# Design review: a helical minibinder for a bacterial SRPBCC family protein

The starting design is an 80-residue minibinder that lays two helices across the strands and adjoining loops of its target, a bacterial SRPBCC family protein.

Target sequence: MGSFNVQEPHMRPVFSFVSAAAVFFSASALAQEYVTIDMEIDIDKPAVEVWKKVGDYCGISEWLGLDCEITMGDGGMGSVRSLLGGRILEIMVARTELSYGYTQPAVEGEFYNLYHGFMEARPVTDSTSKMLYTLTLDVSNLPDQAAKDADIERRRGMFTNALRAMKELAETD

Starting binder sequence: METEEEIKKKIAIEILKLQLKIISNLIFALSFLIQLIKDLNRDKDNEEYKKILNEIYDIIKFLDKKQSKLYYKILKEYFN

Computed backbone of the complex, before any changes:
């Protein structure tokens, strides 16, 4: 039979069902591919003391080296920080006493990668803690697995360095 | 003295800011649900629960897009 598994050369009803299902499934499969990058570092300080050092919404200027300004809100839920002179905007979408999460706004007509970051100072003992940093994004816009892996490793490297900077800030008196 | 139009604009902007904050809280609740599902399934051998996580992330993406439109509307009203 032909070059691709169609032994019945012209089984029109079966071909029609398969083609319709494949088109529908293919469209759904190309809609998203969510990945999570989980990072952490141990800190020899209580979580509350760590959060005092790194938890302000513009504290990112100290541990990631980006200029930062709050352009909307008071630094809590729904507040917006502007990084790199407005080139990066981040809306706070999660907040507890020792954590916050953010997303970058979608631009209409452009691919939206669901870029969420979340950081938390988590108690381990009365005198020690763990700083957690999680990135979640849709990588379905990237052309192949090599590009996806490179993007993930670039982000992991950047934010692992941010965690080391947070550790140094928190552990220096 | 503020005009009636200036007062209406201020009220409209505050309503939009409230809507933006409400959407942030919905996103937070869904993010918490994702973490709970991950915690309840971390010892499982199969990853069927990840289909549910993807559906929740699709909802979060929809909410993010709605929040983004509200945010840009506030900027337009506030700066124009």

On the binder's first helix, S24, I27 and F28 gather around target V93, with F28 also reaching target M77, A94 and R95. The second helix supplies most of the contacts. Its Y57 lies against target Y34, L114 and T136, K61 forms a salt bridge with target D138, and D64 hydrogen bonds to target T103, Y112 and H116. Farther along, binder Y71 meets a hydrophobic patch formed by target M72, V80, L89 and I91.

All structures and binding effects here are computed rather than measured, so they may be mistaken. Each trial makes substitutions in the reference, meaning the best binder so far, and is compared with it.

## 1. Q35R and K65L

With Q35R and K65L, predicted affinity falls. Binder Q35 has no consistent partner, whereas arginine reaches target F118 and forms a salt bridge with E120, though close to the like charge of target R122. Leucine keeps the lysine's contact with target Y112. Elsewhere, binder S24 loses its hydrogen bond to the target M92 backbone. Either substitution could be responsible, and the starting design remains the reference.

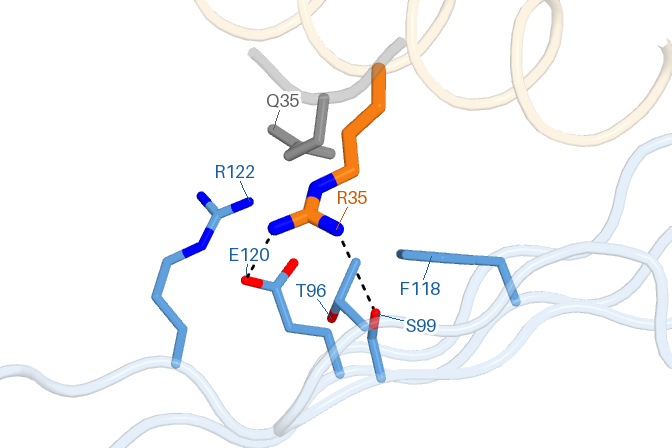
Binder Q35R near target F118, E120 and R122, with the old side chain gray, the new one orange and target residues blue. Throughout, dashed lines are the polar contacts of just the one model drawn; the description keeps to bonds found in a majority of the models.

## 2. K17M and K61Y

K17M with K61Y leaves predicted affinity about level, and neither is kept. Methionine gives position 17 a contact with target M72. Tyrosine at 61 still rests against target Y112 and L114, but gives up the D138 salt bridge and the hydrogen bond to the Y112 backbone. The new hydrophobic contact may offset those losses, or the lysine's bonds may contribute little.

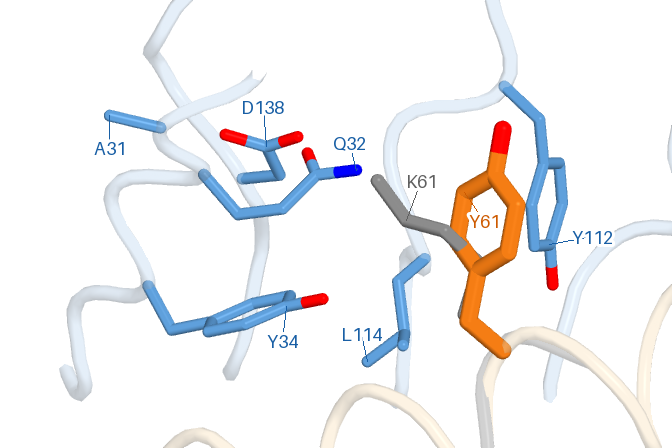
Binder K61Y beside target Y34, Y112, L114 and D138.

## 3. K38H and Q67W

The variant carrying K38H and Q67W is far inferior by the score. In the reference, binder K38 grazes target T36 and Q67 lies against target I91. The variant cannot be placed reliably on the target, so its contacts are unknown. Tryptophan may be too bulky beside I91, but the histidine cannot be ruled out.

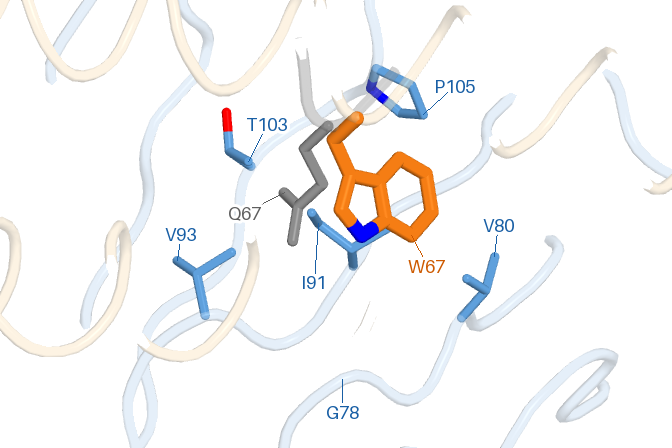
Binder Q67W with target V80, I91, V93 and P105.

## 4. K61R and Y72W

Predicted affinity drops sharply with K61R and Y72W. Arginine preserves the bonds to target D138 and the Y112 backbone and adds one to Y34, while losing touch with L114. Tryptophan leaves target P105 for L89 and a hydrogen bond to the A106 backbone. Since arginine retains the lysine's polar interactions, the repositioned ring is the likelier cause, though this pair cannot establish that.

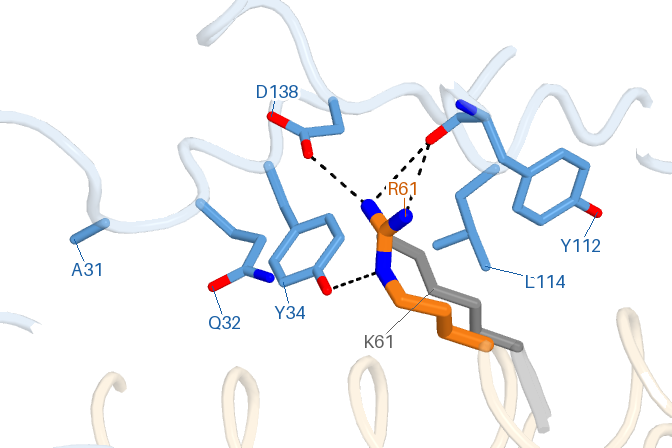
Binder K61R among target Y34, Y112, L114 and D138.

## 5. K17M, S24V and Q35R

Together, K17M, S24V and Q35R make no clear difference to the score. Valine trades the serine's hydrogen bond to the target M92 backbone for contacts with M77 and G78, while staying against V93. Binder R35 reaches target F118 without a salt bridge, and M17 finds no lasting partner this time. The gains and losses may cancel, and the reference stays.

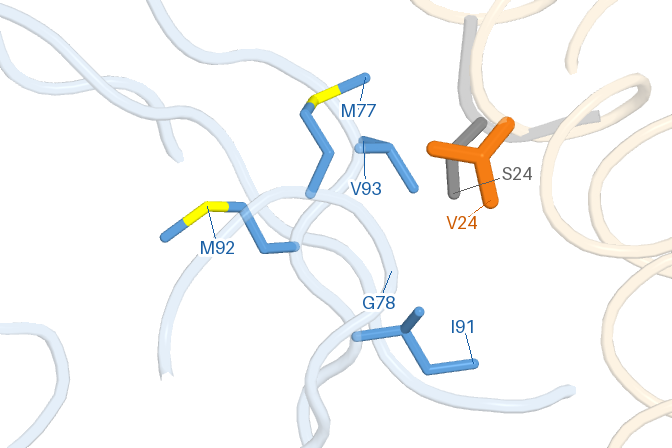
Binder S24V near target M77, G78, M92 and V93.

## 6. S24D and N54F

S24D and N54F bring a large fall in predicted affinity. Binder S24 had bonded to the target M92 backbone and N54 had touched target Y34, but the variant yields no trustworthy binding arrangement. Aspartate would put a charge into a mostly nonpolar spot that accommodates serine and valine. That is a plausible cost, although the larger ring at 54 could also interfere.

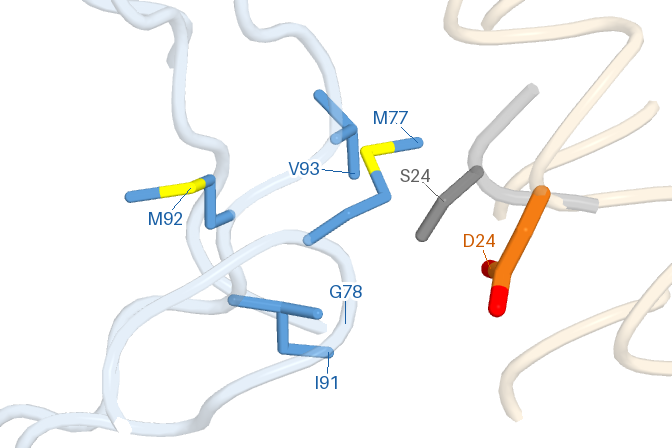
Binder S24D with target M77, G78, M92 and V93.

## 7. F28S, Q35R and K38R

Predicted affinity rises with F28S, Q35R and K38R, and all three enter the reference. Serine gives up the phenylalanine's contacts with target M77, A94 and R95, but adds a side-chain hydrogen bond to the V93 backbone. Binder F32 now settles against target A94, T96 and F118, perhaps because the neighboring ring is gone. Binder R35 meets target F118, while R38 lies along target T36 and pairs with target D38. The first helix engages more of the sheet, though no single substitution can take the credit.

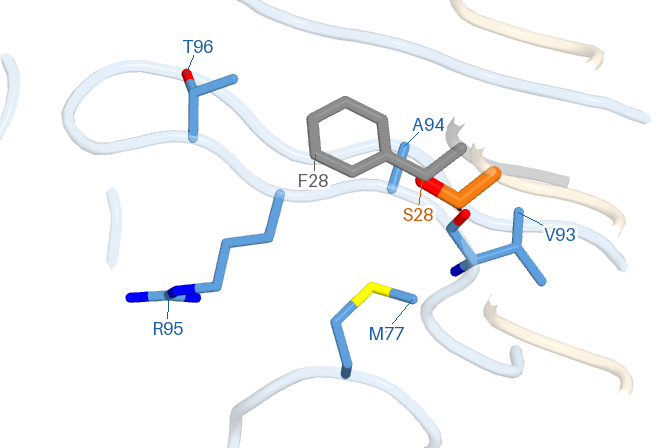
Binder F28S beside target M77, V93, A94 and R95.

## 8. D64S, Q67M and S68T

The combination of D64S, Q67M and S68T is far inferior by the score. The short serine loses the aspartate's hydrogen bonds to target T103, Y112 and H116. Methionine touches target I91 and V93, and threonine retains the bond to the A106 backbone. The binder shifts, with its K61 and K65 losing their side-chain contacts with target Y112. This suggests that D64 helps locate the second helix, although its neighbors change too.

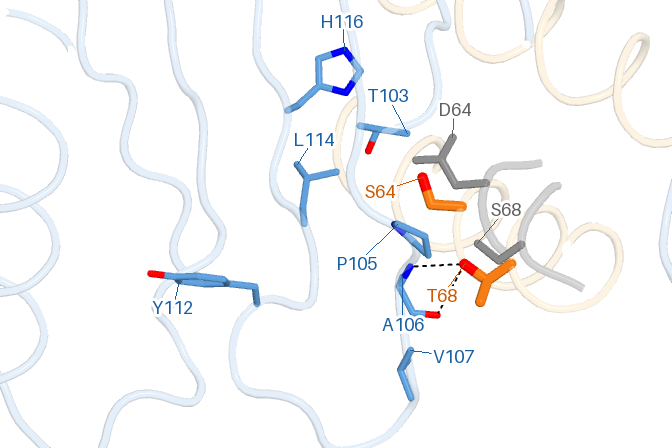
Binder D64S and S68T with target T103, P105, A106, Y112 and H116.

## 9. R35E and Y72I

R35E with Y72I lowers predicted affinity. Glutamate still touches target F118, but brings a negative charge to the area around target E120. Isoleucine fails to maintain the tyrosine's contact with target P105. Aromatic rings stack well against proline, so the missing ring is as plausible a cause as the charge reversal.

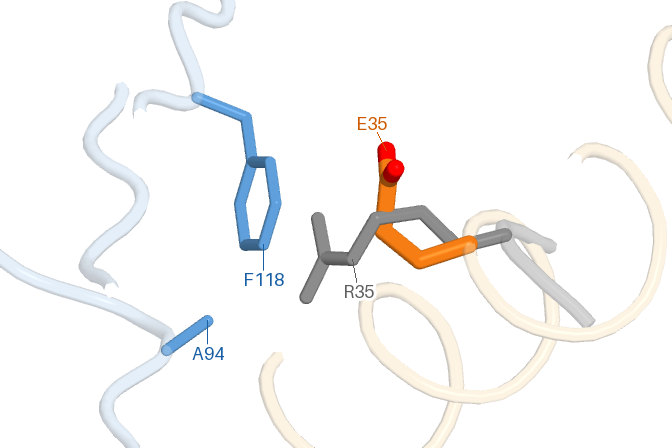
Binder R35E with target A94 and F118.

## 10. I27M, Y57E and K65L

With I27M, Y57E and K65L, predicted affinity falls steeply. Methionine and leucine keep their positions' contacts with target V93 and Y112, respectively. Glutamate stays against target Y34, L114 and T136, but hydrogen bonds to H116 instead of T136, while binder D64 loses its hold on H116. A carboxylate may suit this partly hydrophobic site poorly and compete with D64. However, K65L also appears in the inferior variant of trial 1.

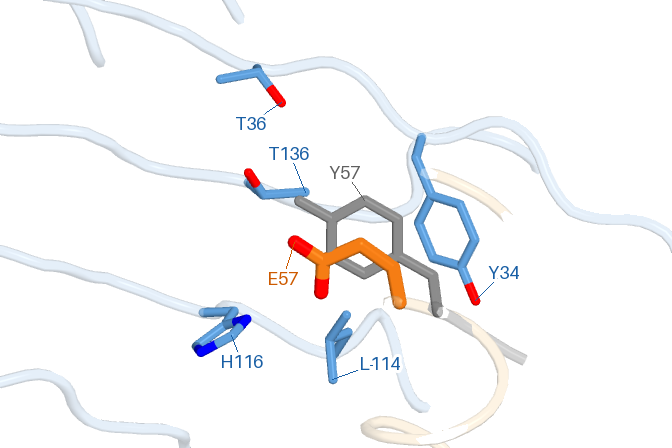
Binder Y57E among target Y34, L114, H116 and T136.

## 11. S31I and D39E

S31I and D39E give a design that is superior by the score, and it becomes the reference. Where serine only brushes target H116, isoleucine fits against V93, A94, H116 and F118. The longer acid at 39 just reaches target R122. Binder D64 loses its bond to target T103, but filling the largely nonpolar space beside position 31 probably outweighs this, with possible help from the glutamate.

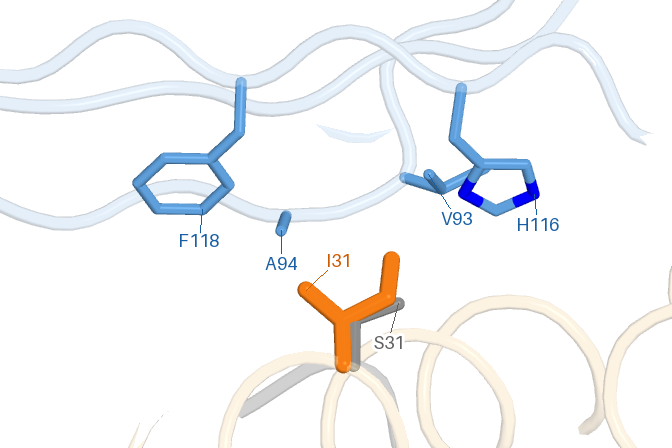
Binder S31I with target V93, A94, H116 and F118.

## 12. I27R and F32M

Predicted affinity declines with I27R and F32M. Arginine still touches target V93, but brings a charge to a hydrophobic contact. Methionine retains target T96 and F118 while losing A94. Binder S68 and Y72 also slip away from target P105. Both original side chains may fit the sheet more closely, but their effects cannot be separated.

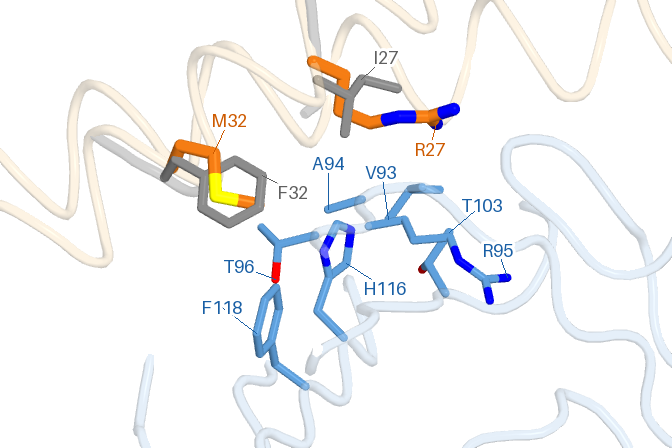
Binder F32M and I27R near target V93, A94, T96 and F118.

## 13. F32H, Y57A and D64N

The set F32H, Y57A and D64N is inferior by the score. Histidine keeps only target F118 among the phenylalanine's partners. Alanine keeps only target Y34, losing L114 and T136. Asparagine hydrogen bonds to target T103 and Y112, but not H116. Reduced hydrophobic coverage on both helices is a reasonable explanation, and the lost H116 bond may contribute.

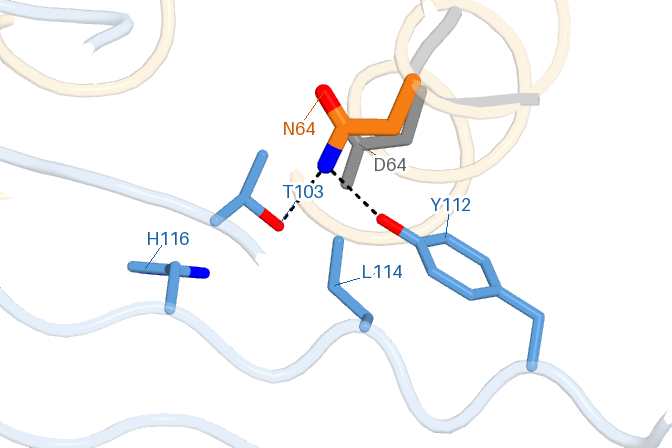
Binder D64N beside target T103, Y112 and H116.

## 14. E39Q, K61R and Y72F

E39Q, K61R and Y72F leave the score essentially unchanged and are not adopted. Glutamine loses a marginal contact with target R122. Arginine again preserves the D138 salt bridge, and phenylalanine stays against target P105, suggesting that the tyrosine's hydroxyl is dispensable. The tolerance of K61R here also points toward Y72W as the problem in trial 4.

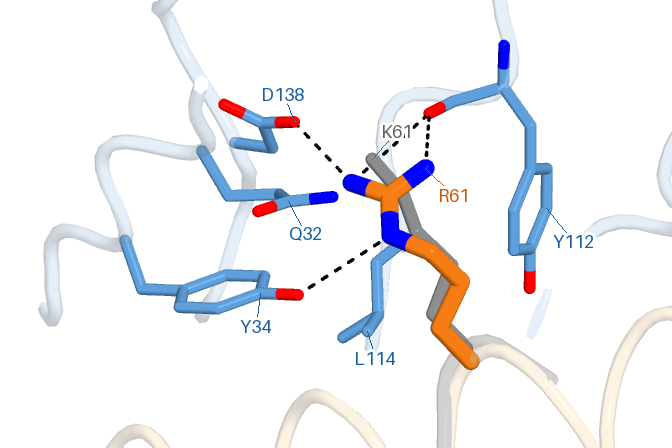
Binder K61R with target Y34, Y112 and D138.

## 15. E2L and K61R

Predicted affinity holds steady with E2L and K61R, so the reference stands. Position 2 lies in a binder loop and makes no regular target contact in either form, making this nearly a test of K61R alone. Arginine adds a hydrogen bond to target Y34, loses L114 and keeps the bonds to D138 and the Y112 backbone. The two basic residues appear interchangeable.

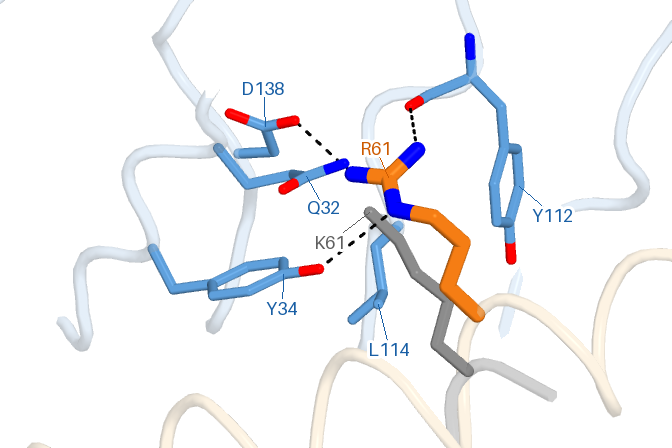
Binder K61R near target Y34, Y112, L114 and D138.

## 16. L20F and S24V

L20F and S24V raise predicted affinity, and both are carried forward. In the reference, binder L20 no longer has a consistent partner, whereas phenylalanine reaches target M72, G78 and I91. Valine replaces the serine's faint contacts with a firmer one at target G78, whose lack of a side chain allows a close approach. S24V brought no net gain in trial 5, so the ring may contribute more, although the surrounding sequence differs.

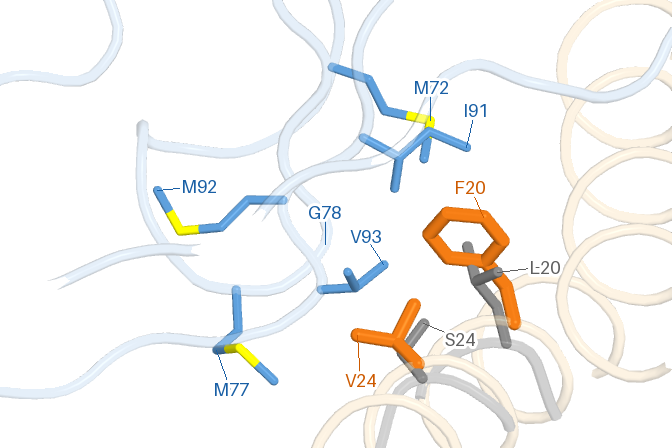
Binder S24V and L20F with target M72, M77, G78 and I91.

## 17. S28A and R35F

Predicted affinity falls a long way with S28A and R35F. Alanine lacks the hydroxyl that bonds to the target V93 backbone. Phenylalanine keeps the F118 contact but cannot form the salt bridge that binder R35 makes with target E120 in this reference. Binder Y57 and D64 also lose their bonds to target T136 and H116, respectively. Nonpolar contact seems a poor replacement for these polar interactions, though the two substitutions are not tested separately.

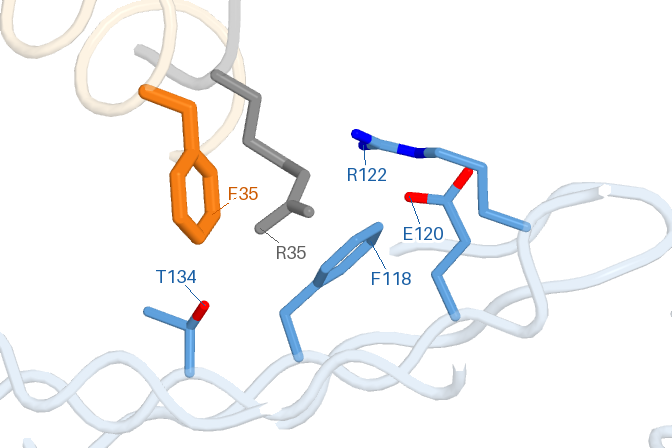
Binder R35F near target F118, E120 and R122.

## 18. Y57L and Q67L

With Y57L and Q67L, the score is about the same, and the reference is retained. Leucine at 57 covers target Y34, L114 and T136 without the tyrosine's hydrogen bond, while leucine at 67 keeps the contact with target I91. Compared with the alanine and glutamate variants, this suggests that position 57 needs hydrophobic bulk more than a hydroxyl.

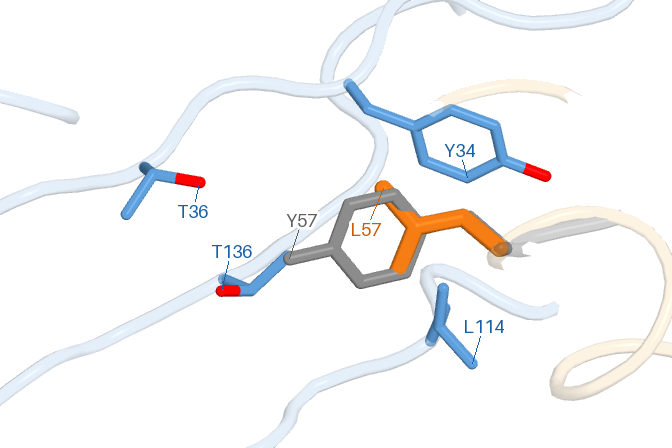
Binder Y57L among target Y34, L114 and T136.

## The final design and what the target favors

The best design comes from trial 16 and is far superior to the start by the score, with a confidently modelled interface. It carries L20F, S24V, F28S, S31I, Q35R, K38R and D39E, all on the first helix.

Final binder sequence: METEEEIKKKIAIEILKLQFKIIVNLISALIFLIRLIRELNRDKDNEEYKKILNEIYDIIKFLDKKQSKLYYKILKEYFN

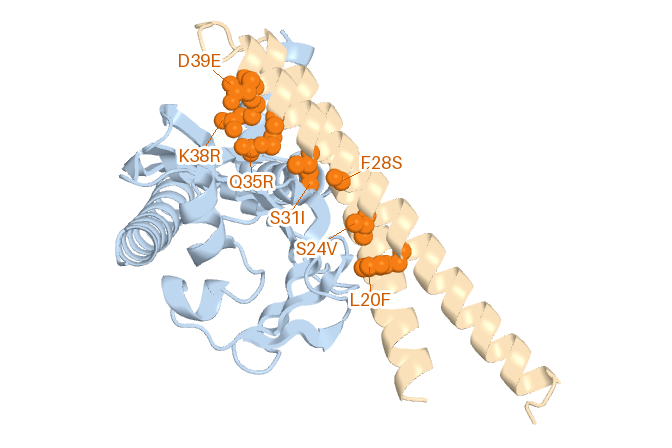
The final complex, with the target pale blue, the binder pale orange and side chains that differ from the start as orange spheres.

On the first helix, the predictions favor hydrophobic coverage: binder F20 and V24 around target G78, I27 against target V93, and I31 and F32 over target A94 and F118. Among these, a small serine at 28 bonds to the target V93 backbone. Binder R35, R38 and E39 pair with target E120, D38 and R122, respectively, though the last pairing appears dispensable.

On the second helix, the predictions favor keeping the original chemistry. That means a large hydrophobic residue at 57, lysine or arginine at 61 facing target D138, aspartate at 64 for target Y112 and H116, and tyrosine or phenylalanine at 72 against target P105. Binder Y71 covers the patch around target L89 but is never varied.

The changes to avoid are charges at binder positions 24, 27 and 57, tryptophan at 67 or 72, leucine at 65, and loss of the ring at 32 or of the polar groups at 28, 35 and 64. Each warning rests on combined substitutions, so it describes a pattern in the predictions rather than an isolated effect.